Interviewer: The target is [ribosomal protein bS18]-alanine N-acetyltransferase from Sulfurihydrogenibium.

Target sequence: MTFRPLNPTEKEIVKSFLRDIFEKDFDDSFFSENNNPTVLEINGEIIGFLSYFYILDEAELFLIAVKKEFQGLGYGKILLEYLLNKLKENNVKVCYLEVSSKNSRVINLYKKFGFYEYGYREKYYSNSDDAILMKKEL

Starting minibinder: NEELSPEEREELRRIIERIRGRILNLLEISRNLSGGDPEVFARADAIERAVDEAEGADDEERYKIYLILFRAVRLYFRPPLN

The two are predicted to dock like this:
């Protein structure tokens, strides 16, 4: 199990499984170096994607995704653990994220990691889902 | 605080540029996800104009303005589902 930066030649692999999960196309702007595009590789296969940004002592979790056939096996937890450890190593003091109010499973995962709700946005996502805004002090 | 060392000044400028770059990247993503929604494009254009107008300010003022704009972009940005 290996975490590593996304190789630019691998963008299409990640775009493909993100499309399966989100039913949307992700163009190259999502994979800017400022977004820290990071992959989880197992047995030579990319099965997870993580993207985040930080400046000074604040961070934003931008995308977290597990390939559809590998979901429900604890890899989302492993991705989140990796992110939080990276942020602590870089003296980040707070991490922000958004999540669909309908995604109770992921909300519960974030709460287990010490994220708490600080806001709410109606019709935030393109499918008109509301968002819960969450943050964690590190 | 009246004077920054050359190294401190350079670091502040790097931070300013990273924030500016993040703003512009988020606006690009927002336009691409919008399906051509004119409200999204108009808001993105307004924020880009604000970034351009701030280019003439000193480093300390640019830093403050860009932080405000970055937070504003986060509030209206419509990311993919997570």
């Amino acid at each position: 199990m290996t975490f590593r930066p996304l190789n630019p030649t691998e963008k299409e692999i990640v775009k493909s499984f993100l499309r399966d999960i989100f039913e949307k196309d992700f163009d190259d702007s999502f994979f800017s170096e400022n977004n820290n595009p990071t992959v989880l590789e197992i047995n030579g296969e990319i099965i997870g994607f993580l993207s985040y940004f930080y400046i000074l002592d604040e961070a934003e979790l931008f995308l977290i995704a597990v390939k559809k056939e590998f979901q429900g096996l604890g890899y989302g937890k492993i991705l989140l653990e990796y992110l939080l450890n990276k942020l602590k190593e870089n003296n980040v003091k707070v991490c922000y994220l958004e999540v669909s109010s309908k995604n109770s499973r992921v909300i519960n995962l974030y709460k287990k990691f010490g994220f708490y709700e600080y806001g709410y946005r109606e019709k935030y996502y393109s499918n008109s889902d509301d968002a819960i805004l969450m943050k964690k002090e590190l | 605080n009246e004077e920054l060392s050359p190294e401190e000044r350079e670091e502040l400028r790097r931070i300013i540029e990273r924030i500016r770059g993040r703003i512009l990247n988020l606006l690009e993503i927002s336009r691409n996800l919008s399906g051509g929604d004119p409200e999204v494009f108009a808001r993105a254009d307004a924020i880009e104009r604000a970034v351009d107008e701030a280019e003439g300010a000193d480093d300390e003022e640019r830093y403050k303005i860009y932080l405000i704009l970055f937070r504003a972009v986060r509030l209206y940005f419509r990311p993919p589902l997570n």

Designer: Every complex here is a computed model, and every outcome a prediction drawn from it, not a measurement.

Interviewer: What does the binder swap Pro80→Tyr do?

Designer: Predicted binding is essentially unchanged. In the binder's tail, proline rests against target Phe26 and Phe30, while tyrosine meets Phe30 and Phe62, apparently an even exchange of aromatic partners. The starting design remains the parent.

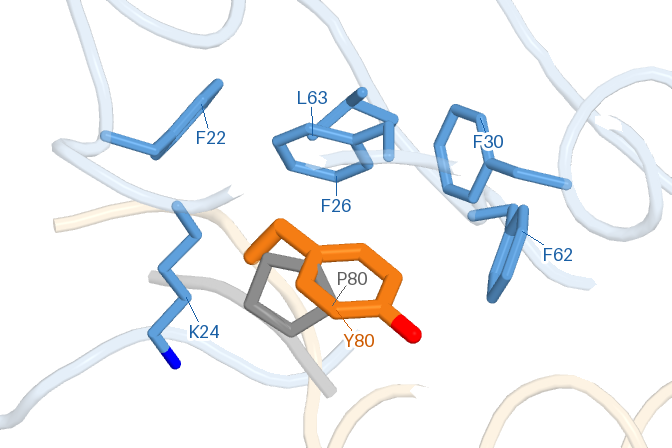
Pro80→Tyr, with the old side chain gray, the new one orange, and target residues including Phe26, Phe30 and Phe62 blue. In every panel, a dashed line is a polar contact in that particular model; the description keeps to bonds found in a majority of the models.

Interviewer: And Arg18→His + Asn32→Val, in the first helix?

Designer: A large predicted loss. In the parent, Arg18 hydrogen-bonds to the backbone of target Tyr54, and Asn32 to target Asp27. Histidine has less reach and valine's side chain cannot hydrogen-bond, so either could matter, but the mutant cannot be placed reliably.

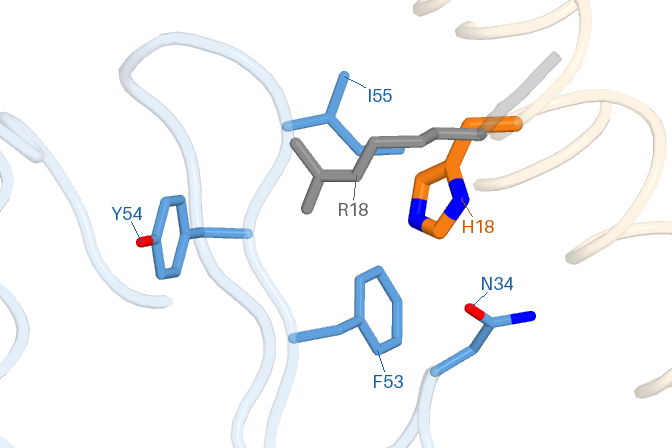
Arg18→His beside target Tyr54 and Ile55.

Interviewer: What about Asn25→Gln + Asp52→Glu + Arg78→Ser?

Designer: This mutant is less likely to bind, by the model, and its placement is uncertain. The swaps may disturb hydrogen bonds from first-helix Asn25 to target Ser29 and Asn35, and from tail Arg78 to the target backbone at Lys123 and Tyr124. Second-helix Asp52 has no consistent target partner.

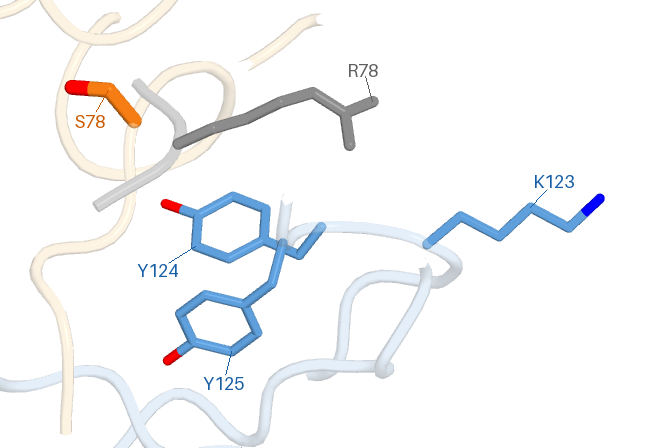
Arg78→Ser near target Lys123, Tyr124 and Tyr125.

Interviewer: How does Asn25→Glu + Leu26→Ala fare?

Designer: It is predicted to weaken binding sharply, leaving no dependable complex. Glutamate lacks the hydrogen-bond donor that Asn25 offers the backbone of target Ser29, and alanine shortens a residue that grazes target Phe62. Their effects cannot be separated.

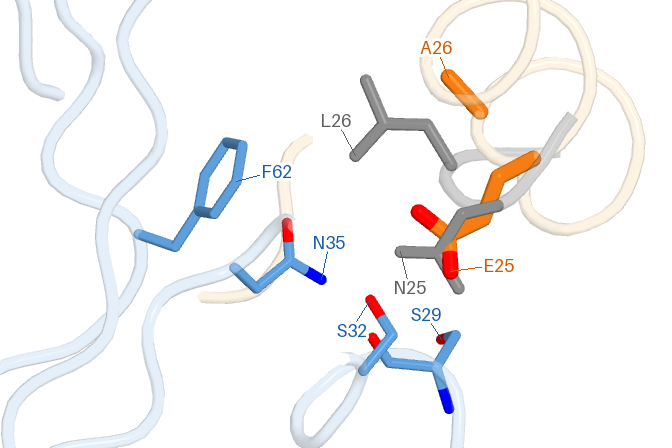
Asn25→Glu + Leu26→Ala with target Ser29, Asn35 and Phe62.

Interviewer: And Arg22→Gln alone?

Designer: A predicted gain, making this the new parent. This first-helix position gives up a salt bridge to target Glu60, but keeps its hydrogen bond to Asn35 and contact with Phe53, and adds Ile55. Elsewhere, binder Leu33 reaches target Tyr125, and binder Asn82 bonds to the backbone of target Ile64. A shorter, neutral amide may fit this partly nonpolar patch better.

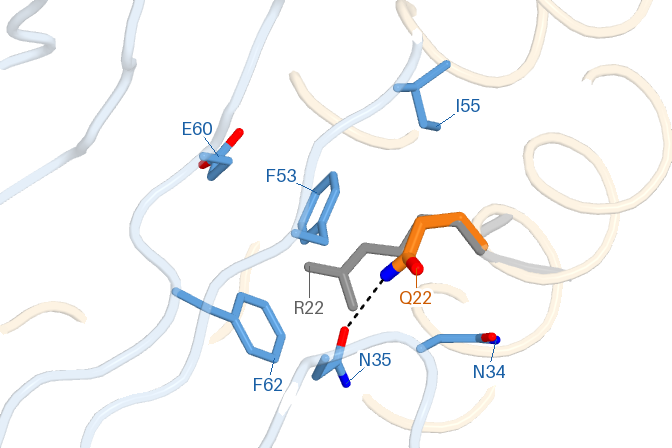
Arg22→Gln among target Asn35, Phe53, Ile55 and Glu60.

Interviewer: What comes of Arg18→His + Glu28→Asp + Phe70→Leu?

Designer: Binding becomes much less likely, by the model, with no clear bound arrangement. All three side chains shrink where the parent meets the target: Arg18 at target Tyr54, Glu28 at target Ser29, and third-helix Phe70 at target Phe53 and Ile55. Histidine again accompanies a loss, but again in company.

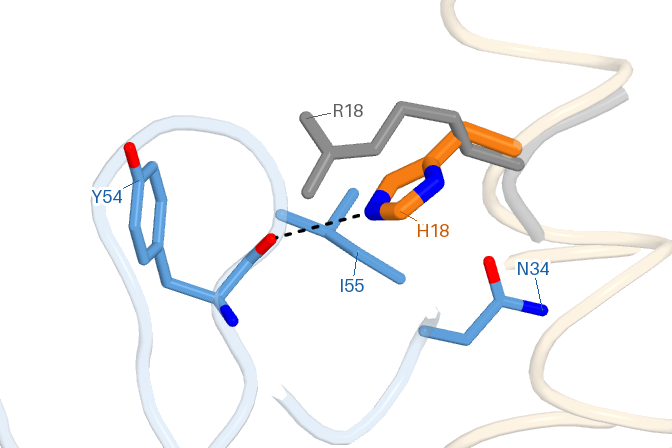
Arg18→His near target Asn34, Tyr54 and Ile55.

Interviewer: And Ile29→Asn + Tyr63→Met + Leu81→Asn?

Designer: A steep predicted loss. In the parent, Ile29 sits against target Phe30 and Phe62, Tyr63 against target Leu56, and Leu81 along the target strand from Glu98 to Ser100. Polar amides may replace that packing poorly, though the mutant's geometry is too uncertain to tell.

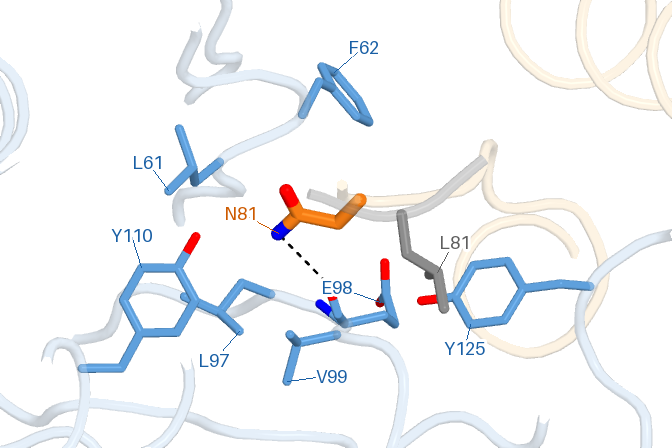
Leu81→Asn near target Phe62, Glu98 and Val99.

Interviewer: What does Arg18→Tyr + Leu81→Phe do?

Designer: It is predicted to weaken binding. Binder position 18 switches its hydrogen bond from the backbone of target Tyr54 to that of Asn34. Phe81 leaves the target strand for a cluster including Phe22, Phe26 and Phe30, and binder Arg74 loses its salt bridge to target Glu60. The new aromatic packing apparently does not compensate.

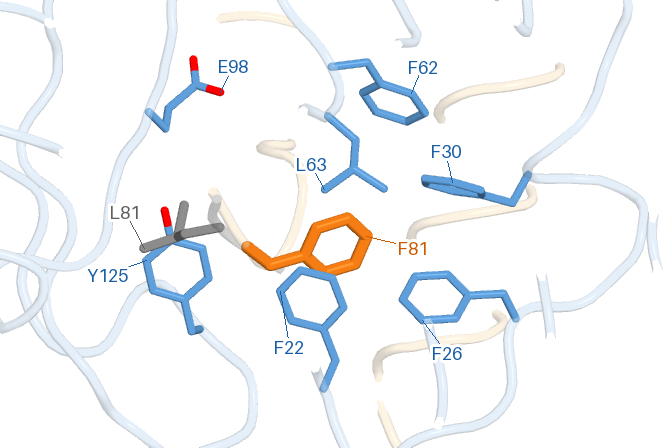
Leu81→Phe with target Phe22, Phe26, Phe30 and Glu98.

Interviewer: How about Arg74→Tyr, in the third helix?

Designer: A large predicted loss from a single swap. Arginine pairs with target Glu60 and lies against Tyr96. No trustworthy complex emerges with tyrosine, which suggests that this acidic stretch of the target favors a flexible, positive side chain.

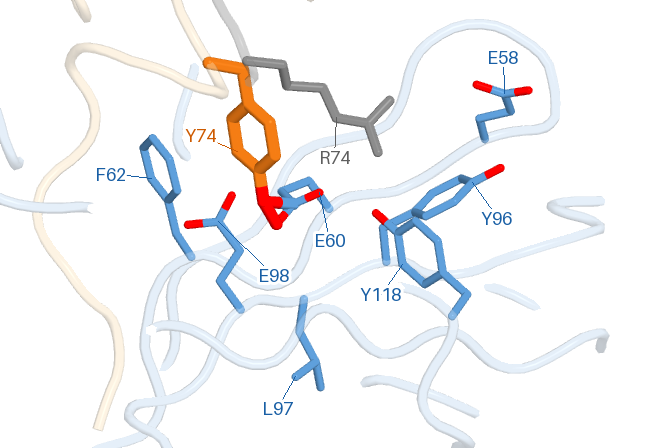
Arg74→Tyr facing target Glu58, Glu60 and Tyr96.

Interviewer: And Arg78→Asn + Asn82→Leu, in the tail?

Designer: This mutant is less likely to bind, by the model, and it sits differently. Binder position 78 trades a salt bridge with target Glu98 for contacts at Tyr124 and Tyr125. Leu82 keeps a backbone hydrogen bond to target Asn103 but loses the bond to Ile64. Either missing polar link could contribute.

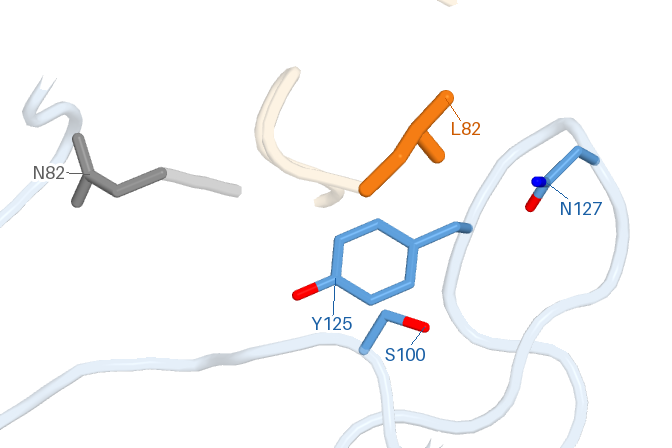
Asn82→Leu near target Ser100, Tyr125 and Asn127, with the old binder overlaid on the new pose.

Interviewer: What happens with Ile29→Phe + Leu81→Phe?

Designer: A predicted loss. Binder Phe29 gains target Asn35 but gives up Phe62, while binder Phe81 again leaves the strand for the aromatic cluster. Binder Asn25 also loses its bond to target Ser29, so the extra bulk may unsettle the first helix.

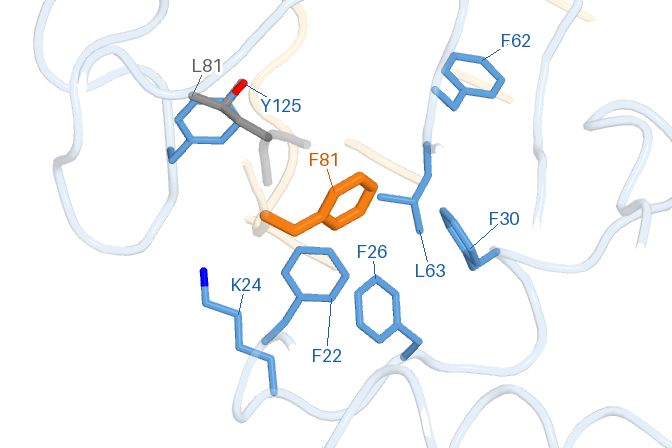
Leu81→Phe beside target Phe26, Phe30 and Leu63.

Interviewer: And Ile29→Tyr + Asn82→Gln?

Designer: The pair is predicted to weaken binding. Tyr29 keeps target Phe30 but loses Ser29 and Phe62. Gln82 only skims the surface, without asparagine's hydrogen bonds to target Ile64 and Asn103. Either replacement may be too large for its place.

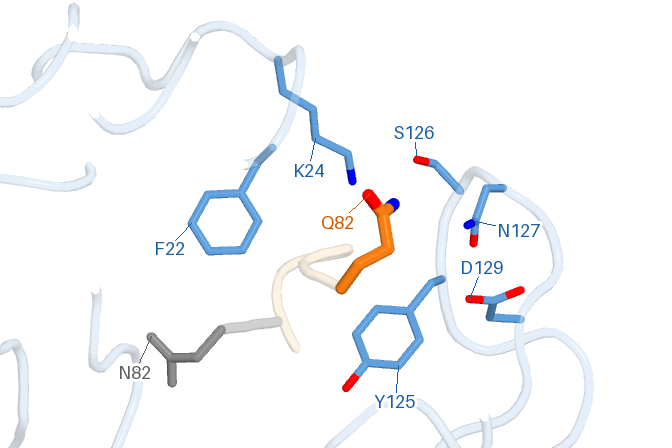
Asn82→Gln near target Phe22 and Tyr125, with the old binder overlaid on the new pose.

Interviewer: What about Leu33→Phe + Phe70→Tyr?

Designer: This mutant is more likely to bind, by the model, and becomes the parent. Near the first helix's end, Phe33 keeps target Phe30 and Tyr125 and extends to Lys24, Asn127 and Ser128. Tyr70, with its added hydroxyl, hydrogen-bonds to target Glu60 while staying against Phe53. Binder Gln22 also bonds to that glutamate as binder Arg74 releases it. Either swap, or both, could be responsible.

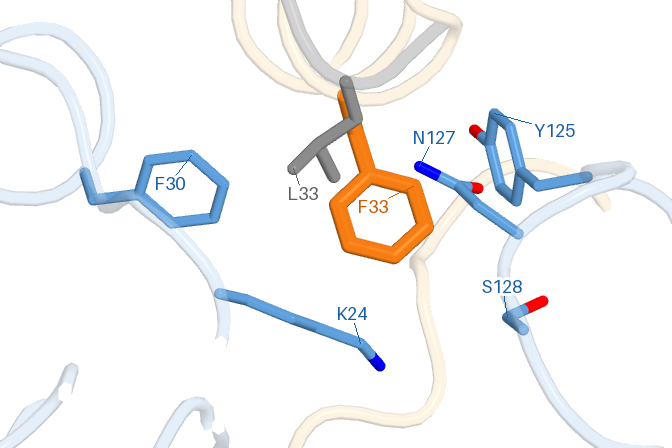
Leu33→Phe among target Lys24, Phe30, Tyr125 and Asn127.

Interviewer: And Asn32→Gln alone?

Designer: Predicted binding holds about level, so the parent stays. Glutamine still touches target Asp27 but drops the hydrogen bonds to Asp27 and Ser29, which suggests they contribute little here.

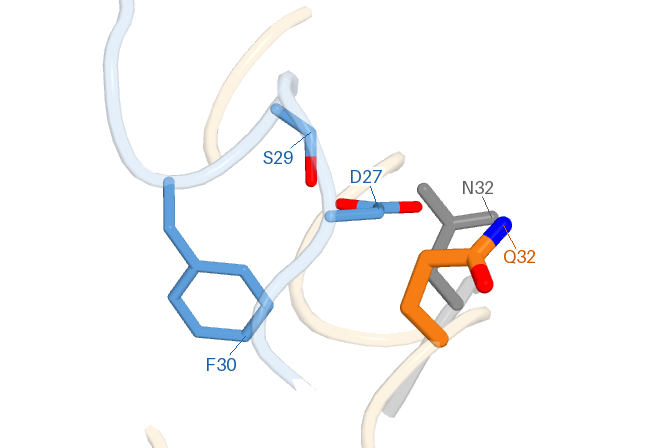
Asn32→Gln beside target Asp27, Ser29 and Phe30.

Interviewer: How does Pro80→Ser fare?

Designer: A predicted loss. In this parent, proline nestles against target Ser128 and Ala131, whereas serine only brushes its surroundings. Binder Phe33 also loses target Tyr125. Since tyrosine is tolerated here in the starting design, lost packing may matter more than lost rigidity.

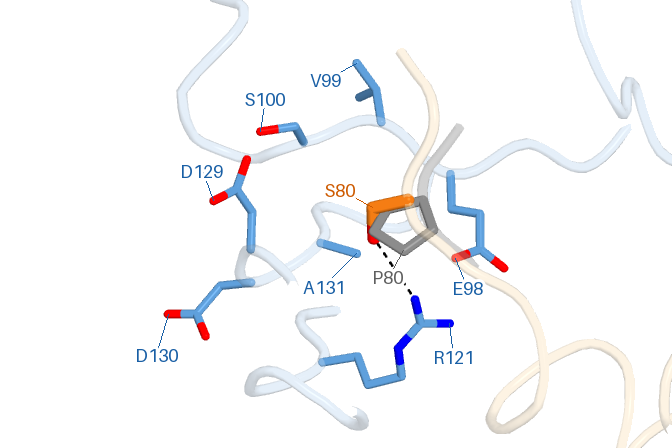
Pro80→Ser near target Glu98, Val99 and Ala131.

Interviewer: And Ile29→Val + Asn32→Gln + Arg78→Lys?

Designer: Together they are predicted to strengthen binding, and all three carry forward. Val29 keeps isoleucine's partners, and Lys78 keeps arginine's, including salt bridges to target Glu60 and Glu98. Gln32 sheds its hydrogen bonds but reaches target Phe30. Binder Pro80 gains target Glu98 while losing Ser128, and binder Glu28 approaches the like-charged target Asp27. These mixed changes do not clearly explain the gain.

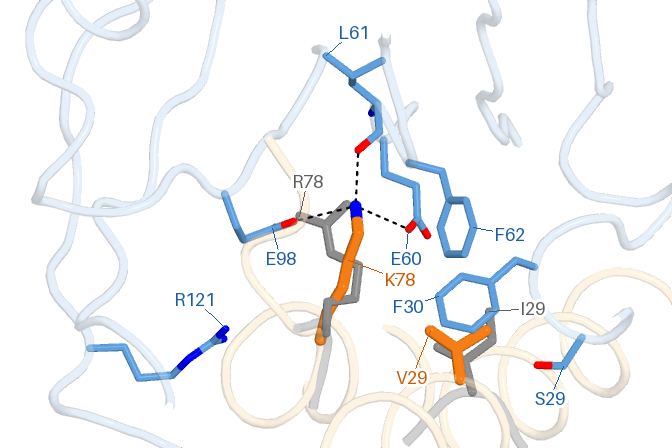
Arg78→Lys + Ile29→Val with target Phe30, Glu60, Phe62 and Glu98.

Interviewer: What does Gly35→Glu + Ala72→Glu + Lys78→Arg do?

Designer: It makes binding far less likely, by the model. The binder shifts, and position 78 loses its salt bridges, merely grazing target Tyr124. Binder Glu35, in a loop, hardly meets the target, and third-helix Glu72 has no stable contact. Arginine forms those bridges in the previous parent, so the added negative charge or lost glycine flexibility may be the cause.

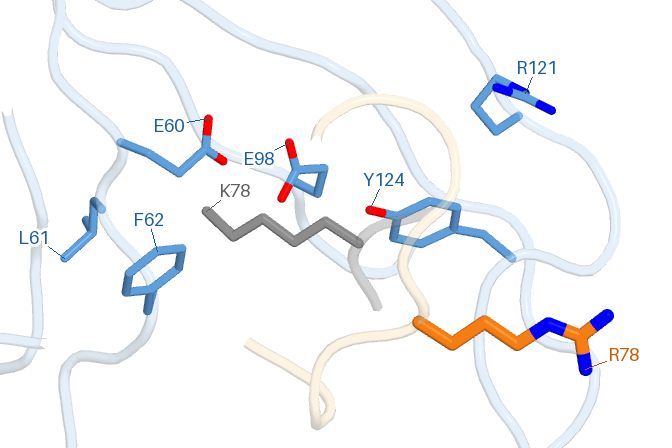
Lys78→Arg with target Glu60, Glu98 and Tyr124.

Interviewer: And Phe33→Glu + Asn82→Trp?

Designer: A large predicted loss. Glu33 forms a salt bridge with target Lys24 but leaves Tyr125. Trp82 moves to target Phe22, Lys24 and Phe26, abandoning hydrogen bonds to the target backbone at Ile64 and Ser100. The new contacts seem poor substitutes for the old.

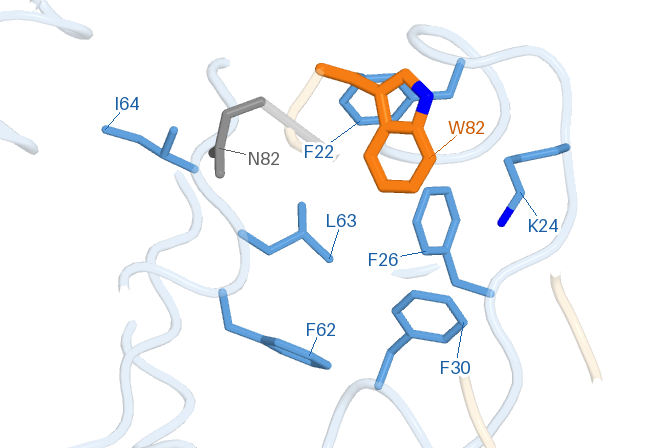
Asn82→Trp near target Phe22, Lys24, Phe26 and Ile64.

Interviewer: Which design comes out best overall?

Designer: The one carrying Arg22→Gln + Ile29→Val + Asn32→Gln + Leu33→Phe + Phe70→Tyr + Arg78→Lys. By the model, it is far more likely to bind than the starting design, and its interface is predicted with confidence.

Its sequence: NEELSPEEREELRRIIERIRGQILNLLEVSRQFSGGDPEVFARADAIERAVDEAEGADDEERYKIYLILYRAVRLYFKPPLN

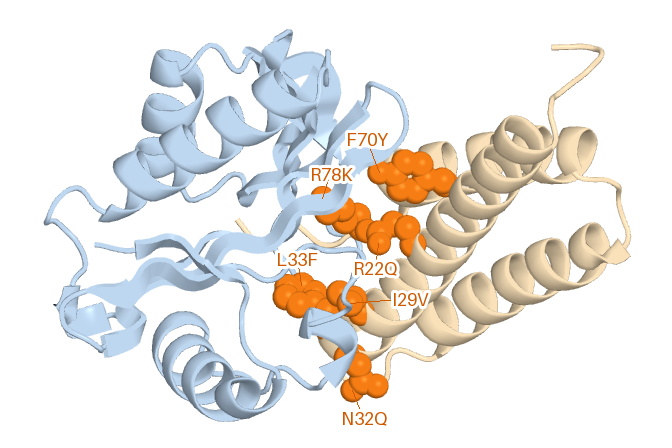
The whole final complex, with the target pale blue, the binder pale orange, and side chains that differ from the start as orange spheres.

Interviewer: So what does this target want from a binder?

Designer: Along the first helix, the predictions favor nonpolar packing interspersed with hydrogen bonds. Binder Ile15 and Ile19 cover target Ile55, Arg18 reaches the backbone of target Tyr54, and the neutral amides Gln22 and Asn25 meet target Asn35. Further along, they favor a compact aliphatic residue at binder position 29, against target Phe30 and Phe62, and an aromatic at binder position 33, against target Tyr125.

The target's acidic strands appear to want hydrogen-bond donors and positive charge: binder Tyr70 for target Glu60, binder Arg71 and Arg74 for target Glu58, and binder Lys78 between target Glu60 and Glu98. The favored binder tail keeps Pro80 and Leu81 for packing, and Asn82 for bonding to the target backbone.

The clearest things to avoid are tyrosine at binder position 74 and serine at 80, each a predicted loss alone. Aromatics at 29 or 81, larger residues at 82, histidine at 18 and added glutamates also accompany predicted losses, but only alongside other swaps, so those warnings are less certain.